The starting design is an 86-residue minibinder, and it sits across a groove on its target formed by two helices and the loop between them. The target is an antibiotic biosynthesis monooxygenase from Pseudomonas, and the sequence used may be one domain of it.

Target sequence: MIIPSAYCSTDADQPETPTHFALLIDIEVAPAQQPDIAERLGRYLEQLRELFHQAPGYLGAELRASEDGRHLLGCVHWRSREDWETTWDCGATRSELFSDSLLRLGARSIHFDSFLVAERLA

Starting binder sequence: ELIITEKELRELAKEQGMSEKNFEEFIDLFKNSKYFKVVDGKVIISDAVIGPKGKPIPLPILFPDGIAWLSVSKDGVAIIYAPLNN

Modelled complex:
């Protein structure tokens, strides 16, 4: 029985693990508002990175703007749901204020979803 | 529950450089939340916002000119205001 092979795979921190946890934030906007709200969300994600860069399991975030100007898609990646829940003790209540402040900035709707990233698909 | 007066909360926000306009929006957000109540000059904060593990997690609130980070614990409330380039 050899433990070293399991050892080595975990030490390498390879991105080939079957799952990691991701939060999706889909923000519907008017096209005239998309650049302004995108800038604010970009700054929010930078500050979030500063808060979480030492949090266990935080893997990063990105923000994408749709070509039609009607959506901003934020995605925040964690090693596992447990790591996210440990960091955000009660995240649902905290999301309410964030969403309401976005709506006041002109967002038309906010939808949250979560998923496990199992494989890369073409 | 945690209770803090609007006056105390306004003083905390003012110390951080939050504008009076942003503070009024801040309070109005609380009035529309099921986890906060604003009654008779007091802000009543649900235990659901106070993490059961005792470690406060900052709540981000976006404004046109900055981001407020609200931290709530059993010991009280803290605010950090980070302006966005002005």
């Amino acid at each position: 029985m050899i433990i070293p092979s399991a050892y080595c795979s975990t030490d390498a921190d390879q991105p080939e693990t079957p799952t990691h946890f991701a939060l999706l934030i889909d923000i519907e906007v008017a096209p005239a508002q998309q650049p302004d709200i995108a800038e604010r969300l970009g700054r929010y994600l930078e500050q979030l990175r500063e808060l979480f860069h030492q949090a266990p399991g935080y893997l990063g975030a990105e923000l994408r703007a749709s070509e039609d100007g009607r959506h901003l898609l934020g995605c925040v990646h964690w090693r596992s749901r447990e790591d996210w829940e440990t960091t955000w003790d009660c995240g649902a209540t905290r999301s309410e204020l964030f969403s309401d402040s976005l709506l006041r900035l002109g967002a038309r709707s906010i939808h949250f979803d979560s998923f496990l990233v199992a494989e890369r698909l073409a | 529950e945690l209770i803090i007066t609007e006056k105390e909360l306004r003083e905390l926000a003012k110390e951080q450089g939050m504008s009076e306009k942003n503070f009024e929006e801040f309070i109005d957000l609380f009035k529309n939340s099921k986890y906060f109540k604003v009654v008779d000059g007091k802000v009543i904060i649900s235990d659901a916002v106070i993490g059961p593990k005792g470690k406060p997690i900052p709540l981000p609130i976006l404004f046109p000119d900055g981001i407020a980070w609200l931290s709530v614990s059993k010991d009280g409330v803290a605010i950090i205001y980070a302006p966005l380039n002005n």

On the target, one wall of the site is the helix carrying Glu39, Arg40, Arg43, Tyr44, Gln47 and Leu51. The other is the helix running from Glu96 through Leu97, Phe98 and Ser101 to Leu105, and the loop from Asp89 to Ser95 lies beside them. The surface is therefore greasy in the middle, with several arginines around it.

The binder meets this surface with helix 2 (Asp28, Leu29, Phe30), the loop after it (Ser33, Lys34, Tyr35), and strands 4 and 5. Leu62 packs on Phe98, Leu102 and Leu105, and Trp69 packs on Tyr44, Gln47 and Leu51. At the edge, Asp28 forms a salt bridge with Arg104. Every structure and every verdict below is a prediction model's opinion of the interface; nothing here has been measured at the bench. Each candidate is compared with the parent, the best design so far, and it is worth guessing each outcome before reading on.

The first candidate carries Lys55→Gly. Lys55 lies in a binder loop and has no steady contact with the target. The mutation is predicted to be neutral, so the starting design stays the parent. Gly55 makes no steady contact either. Small shifts appear elsewhere: the binder's Ala82 now packs on Gln47, while Trp69 loses its hydrogen bond to that same residue. A side chain that never reaches the target probably has little to lose.

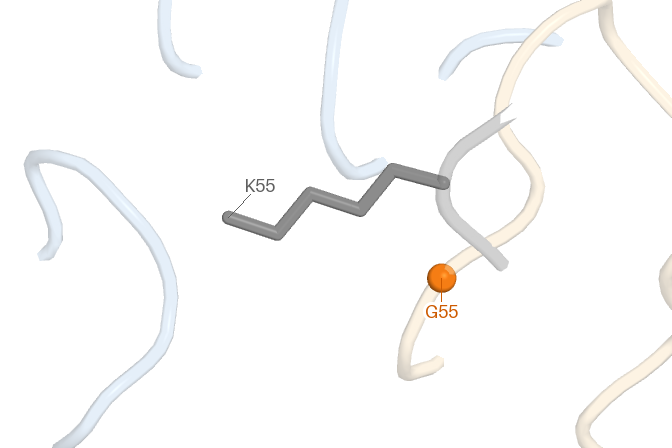
Close-up of Lys55→Gly, with the old side chain in gray and the new one in orange; no target residue (these would be blue) is close enough to be drawn. These views use one predicted model apiece and draw its polar contacts as dashes; the discussion ignores those that don't recur across predictions.

Next comes Leu84→Gln, in the loop near the binder's C-terminus. In the parent, Leu84 packs on the target's Arg40 and Arg43. This candidate is computed to be about as favorable as the parent, which is kept. Gln84 still packs on Arg43 and adds a hydrogen bond to Arg40. A polar side chain seems to serve about as well as a greasy one beside these two arginines.

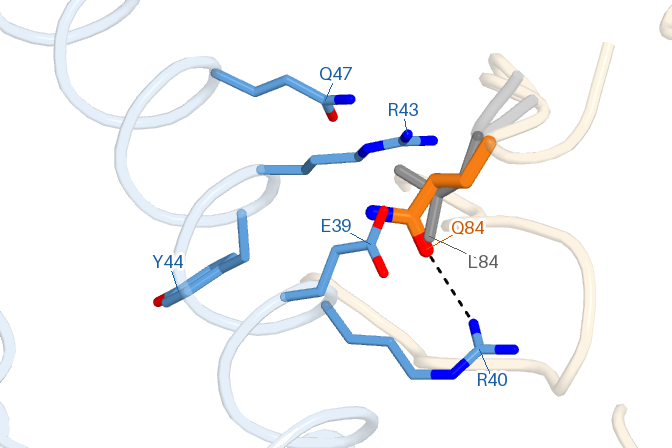
Close-up of Leu84→Gln, with Glu39, Arg40, Arg43, Tyr44 and Gln47 of the target.

The third candidate tests strand 4 with Leu62→Asp. The parent's Leu62 packs on Phe98, Leu102 and Leu105, and its backbone hydrogen-bonds to Ser101. The mutation is predicted to be strongly deleterious, and the parent stands. The model finds no placement of the binder that it trusts, so there are no new contacts to interpret. The likely reason is that a negative charge is a poor substitute for a greasy side chain among three nonpolar residues.

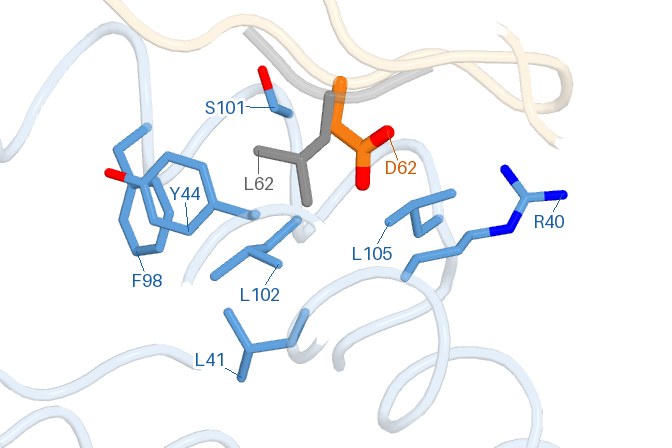
Close-up of Leu62→Asp, with Arg40, Leu41, Tyr44, Phe98, Ser101, Leu102 and Leu105 of the target.

Now helix 2, with Leu29→Tyr. Leu29 packs on the target's Asp100, Ser101 and Arg104. In silico, the candidate underperforms the parent by a wide margin and is dropped. Again the model cannot settle on a pose. Tyrosine is bulkier than leucine, and this part of the interface may lack room for it.

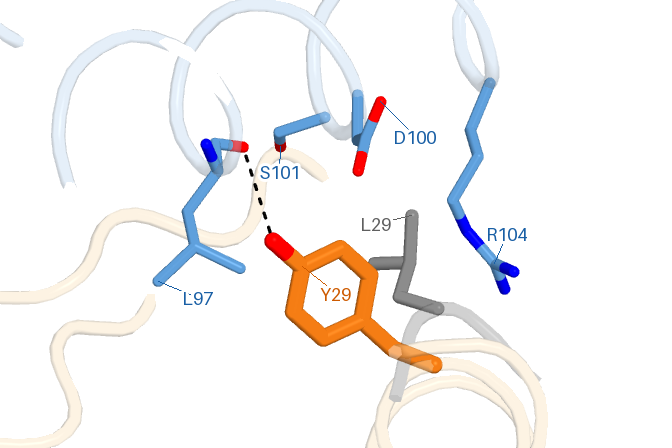
Close-up of Leu29→Tyr, with Leu97, Asp100, Ser101 and Arg104 of the target.

The following candidate combines two mutations, Phe36→Leu in strand 2 and Ala82→Ile in strand 6. Phe36 packs on the target's Leu97, while Ala82 only grazes Gln47. Together the changes are expected to hurt, and the parent is unchanged. No trustworthy pose emerges, so the contacts cannot say which mutation matters more. Losing the aromatic ring against Leu97 is one possible cause, but the pair does not isolate it.

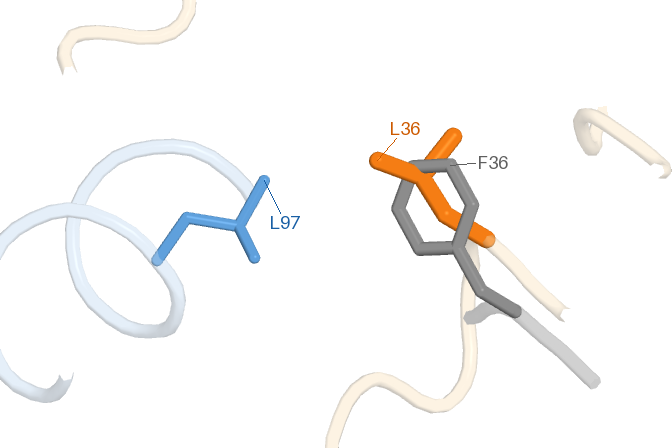
Close-up of Phe36→Leu, with Leu97 of the target.

Pro64→Asp changes the loop after strand 4. Pro64 packs on Leu105, and its backbone hydrogen-bonds to Arg40. This candidate outperforms the parent in silico by a large margin and becomes the new parent. Asp64 keeps the backbone hydrogen bond and adds a salt bridge with Arg40, though the packing on Leu105 is gone. Elsewhere, the backbone of Ala48 gains a hydrogen bond to Arg94, and Tyr35 gives up its packing on Thr93 and Glu96. The plausible gain is one of charge: a negative side chain placed beside a positive one.

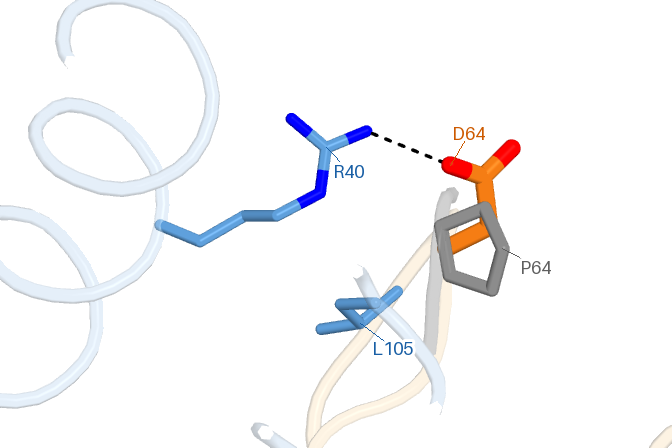
Close-up of Pro64→Asp, with Arg40 and Leu105 of the target.

With Asp64 in place, the next candidate takes Tyr35→Glu in the loop after helix 2. In the new parent, Tyr35 packs on the target's Arg94 and Ser95. The mutation is predicted to be very harmful, and the parent remains. Glu35 hydrogen-bonds to Ser95 but also packs against Glu96, and the Ala48 hydrogen bond to Arg94 disappears. Two negative charges held close together would be expected to repel, which may outweigh the new hydrogen bond.

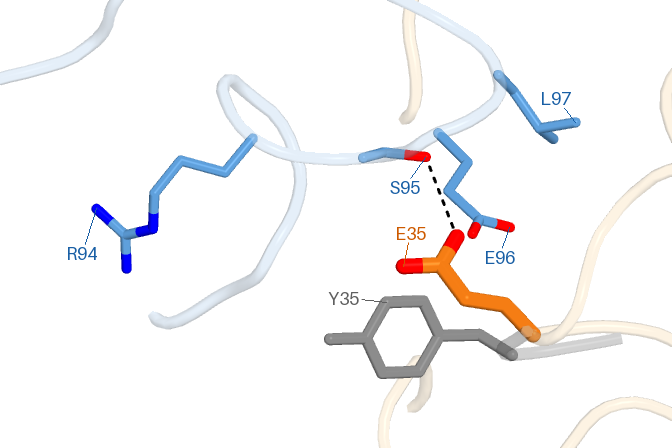
Close-up of Tyr35→Glu, with Arg94, Ser95, Glu96 and Leu97 of the target.

Pro83→Tyr follows, in strand 6. Pro83 makes only marginal contact with Gln47. The candidate is computed to be unfavorable, and the parent is kept. Tyr83 is no better engaged, just grazing Arg43, while Tyr35 packs on Glu96 again and the backbone of Phe63 gains a hydrogen bond to Arg40. These contacts do not explain the drop.

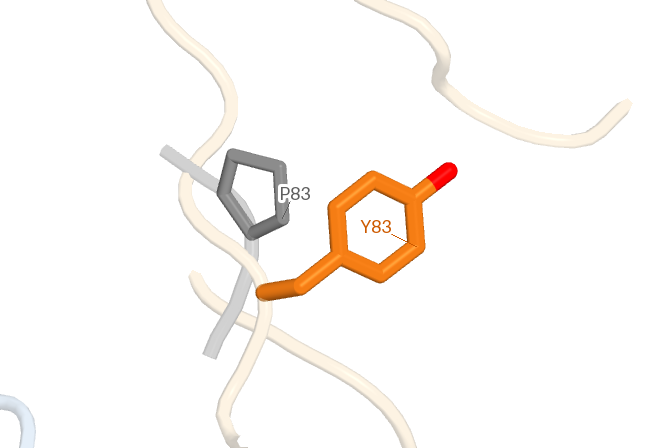
Close-up of Pro83→Tyr; no target residue is close enough to be drawn.

Phe63→Arg sits in strand 4, next to Asp64. Phe63 has only slight contact with the target's Arg40 and Leu105. The mutation is expected to hurt badly, and the parent does not change. The model has no confidence in any pose. One plain suspicion is that a new positive charge near Arg40 is unwelcome.

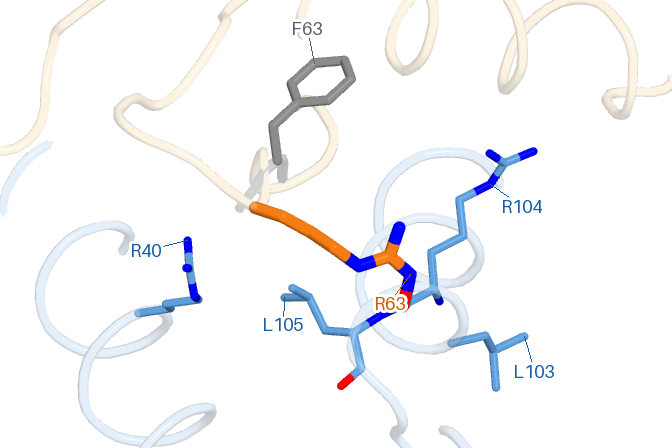
Close-up of Phe63→Arg, with Arg40, Leu103, Arg104 and Leu105 of the target.

Leu29→Tyr now returns, this time on the parent that carries Asp64. Leu29 still packs on Asp100, Ser101 and Arg104. The mutation is once more predicted to be severely deleterious, and the parent holds. As before, there is no dependable pose. The same result on two backgrounds strengthens the inference that tyrosine's size is a poor fit here, though without a pose it stays an inference.

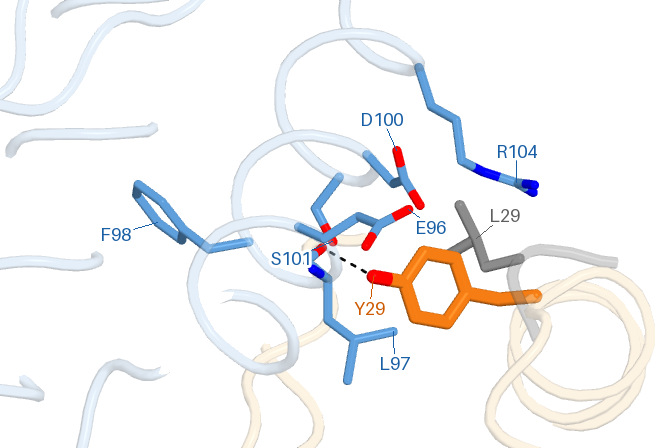
Close-up of Leu29→Tyr on the later parent, with Glu96, Leu97, Phe98, Asp100, Ser101 and Arg104 of the target.

Another double candidate pairs Phe30→Lys in helix 2 with Trp69→Tyr in strand 5. Phe30 packs on the target's Leu97; Trp69 packs on Tyr44, Leu48 and Leu51 and hydrogen-bonds to Gln47. The pair underperforms in silico, and the parent stays. Lys30 finds no steady partner, Tyr69 keeps only Leu51, and the binder settles in a different pose. Both positions lose nonpolar contact, which may contribute, but the two effects cannot be separated.

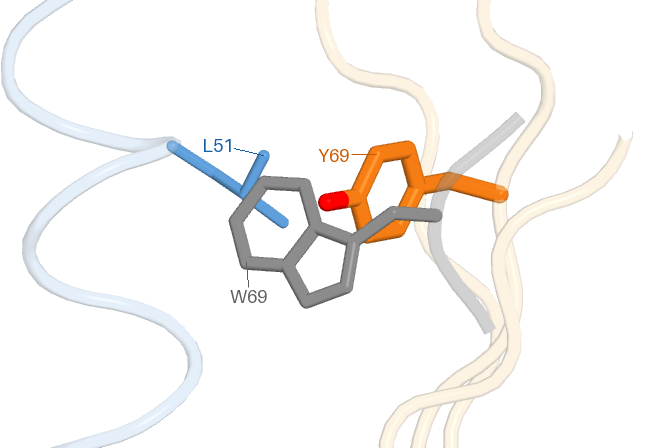
Close-up of Trp69→Tyr, with Leu51 of the target.

Phe36→Leu comes back with a new partner, Leu70→Trp in strand 5. Phe36 packs on Leu97, and Leu70 makes marginal contact with that same residue. This combination is computed to be highly unfavorable, and the parent is retained. Leu36 and Trp70 both merely graze Leu97, and the Ala48 hydrogen bond to Arg94 is lost. The smaller side chain at 36 may leave Leu97 poorly covered, but the blame remains shared.

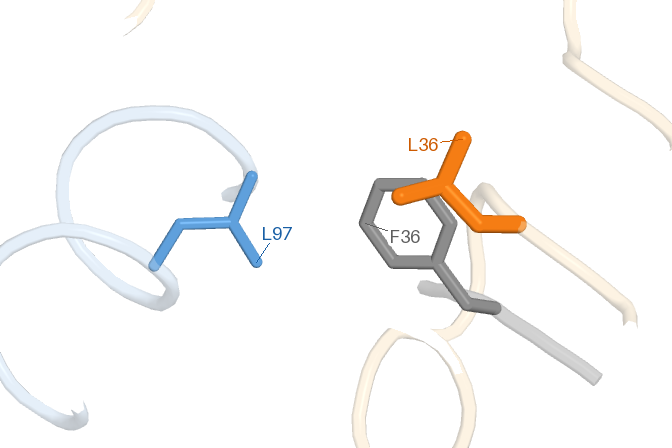
Close-up of Phe36→Leu in the pair with Leu70→Trp, with Leu97 of the target.

Pro83→Gly revisits strand 6, where the proline just brushes Gln47. It is predicted to be far more harmful than its slight contact would suggest, and the parent survives. Gly83 brushes Gln47 just as the proline did. Farther away, Ala48 loses its hydrogen bond to Arg94 and Leu59 its packing on Leu97, while Tyr35 and Val49 gain contacts. Why a change at 83 should do this is not clear from the contacts.

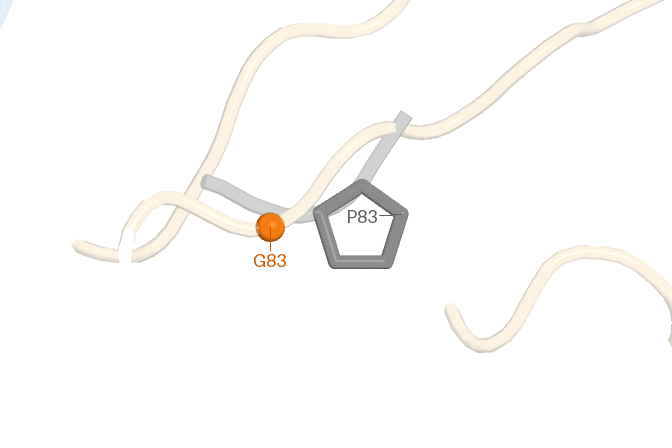
Close-up of Pro83→Gly; no target residue is close enough to be drawn.

Pro58→Leu is in strand 4, where the parent's proline packs on the target's Trp88. The mutation is predicted to be beneficial, and this candidate becomes the parent. Leu58 packs on Leu51 instead. Around it, Ala82 packs on Gln47, the backbone of Pro83 hydrogen-bonds to Arg43, and Leu84 reaches Glu39, while Trp69 loses its hydrogen bond to Gln47. Leucine against leucine is a natural nonpolar match, and that probably helps.

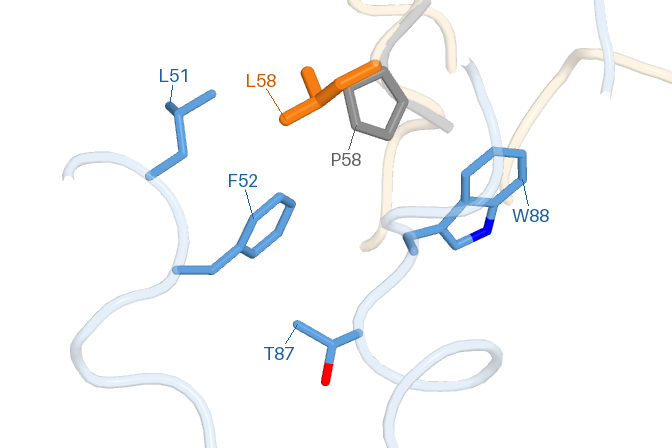
Close-up of Pro58→Leu, with Leu51, Phe52, Thr87 and Trp88 of the target.

The next candidate joins Phe26→Met in helix 2 with Tyr35→His. Phe26 has no steady contact with the target, and Tyr35 now packs on Ser95. The pair is computed to be favorable, and it replaces the parent. Met26 still touches nothing steadily. His35 keeps Ser95 and adds a side-chain hydrogen bond to the backbone of Arg94. That polar contact is a reasonable source of the gain, but Met26 may contribute too, since neither mutation is tried alone.

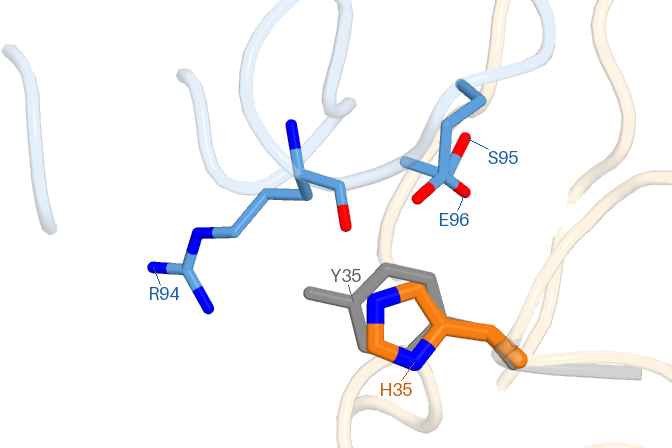
Close-up of Tyr35→His, with Arg94, Ser95 and Glu96 of the target.

Pro60→Arg then goes into strand 4. Pro60 packs on the target's Tyr44, Ala92 and Phe98. The candidate is predicted to be much worse than its parent, which is kept. Arg60 is hardly idle: it hydrogen-bonds to Tyr44, packs on Tyr44, Trp88 and Phe98, and pairs backbone to backbone with Phe98. Yet His35 loses both its hydrogen bond to Arg94 and its packing on Ser95. A long charged side chain probably suits this largely nonpolar spot less well than compact proline, and new contacts alone do not rescue it.

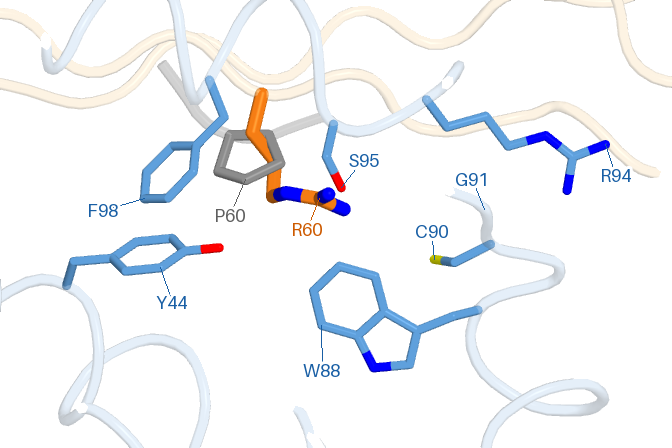
Close-up of Pro60→Arg, with Tyr44, Trp88, Cys90, Gly91, Arg94, Ser95 and Phe98 of the target.

That was the last candidate, so the overall best is the parent carrying Pro64→Asp, Pro58→Leu, Phe26→Met and Tyr35→His. It is predicted to be far better than the starting design, with a confidently modelled interface.

Final binder sequence: ELIITEKELRELAKEQGMSEKNFEEMIDLFKNSKHFKVVDGKVIISDAVIGPKGKPILLPILFDDGIAWLSVSKDGVAIIYAPLNN

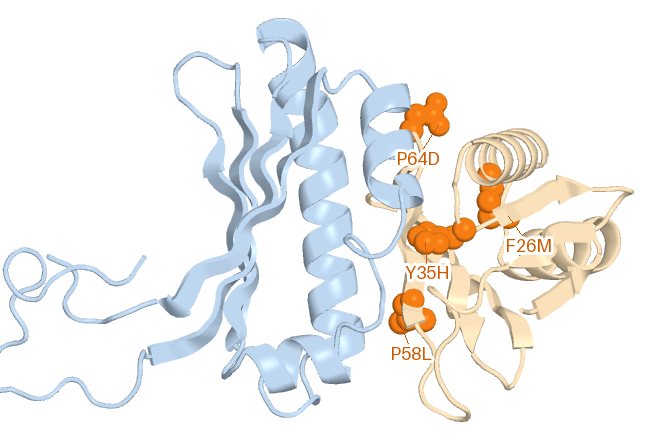
The whole final complex, with the target in pale blue, the binder in pale orange, and the side chains that differ from the start as orange spheres.

What, then, does this target want from a binder? The predictions favor a nonpolar core set against the middle of the groove. Leu62 should stay greasy to cover Phe98 and Leu102, since aspartate there is computed to be ruinous. Leu29 is best left as leucine; tyrosine fails on both parents. Proline suits position 60 better than arginine, and leucine at 58 is preferred to proline. Phe30, Phe36 and Trp69 look worth keeping as large nonpolar side chains against Leu97 and the Tyr44 to Leu51 helix, but they were changed only in pairs, so that advice is tentative. Ile61 and Ile67 also pack in this region and remain untested.

Around the core, charge deserves attention. Near Arg40, the predictions favor aspartate at 64 and disfavor arginine at 63. In the final model Asp64 is held by its backbone hydrogen bond to Arg40, without a listed salt bridge, so the charge explanation stays provisional. At 35, beside Ser95 and Glu96, glutamate is best avoided; histidine looks promising, though it arrived together with Met26. Position 84 tolerates either leucine or glutamine, and Lys55 can become glycine at little predicted cost. Pro83 is the caution: it barely meets the target, yet both tyrosine and glycine are predicted to hurt there, so a weak contact is no guarantee that a position is free to change.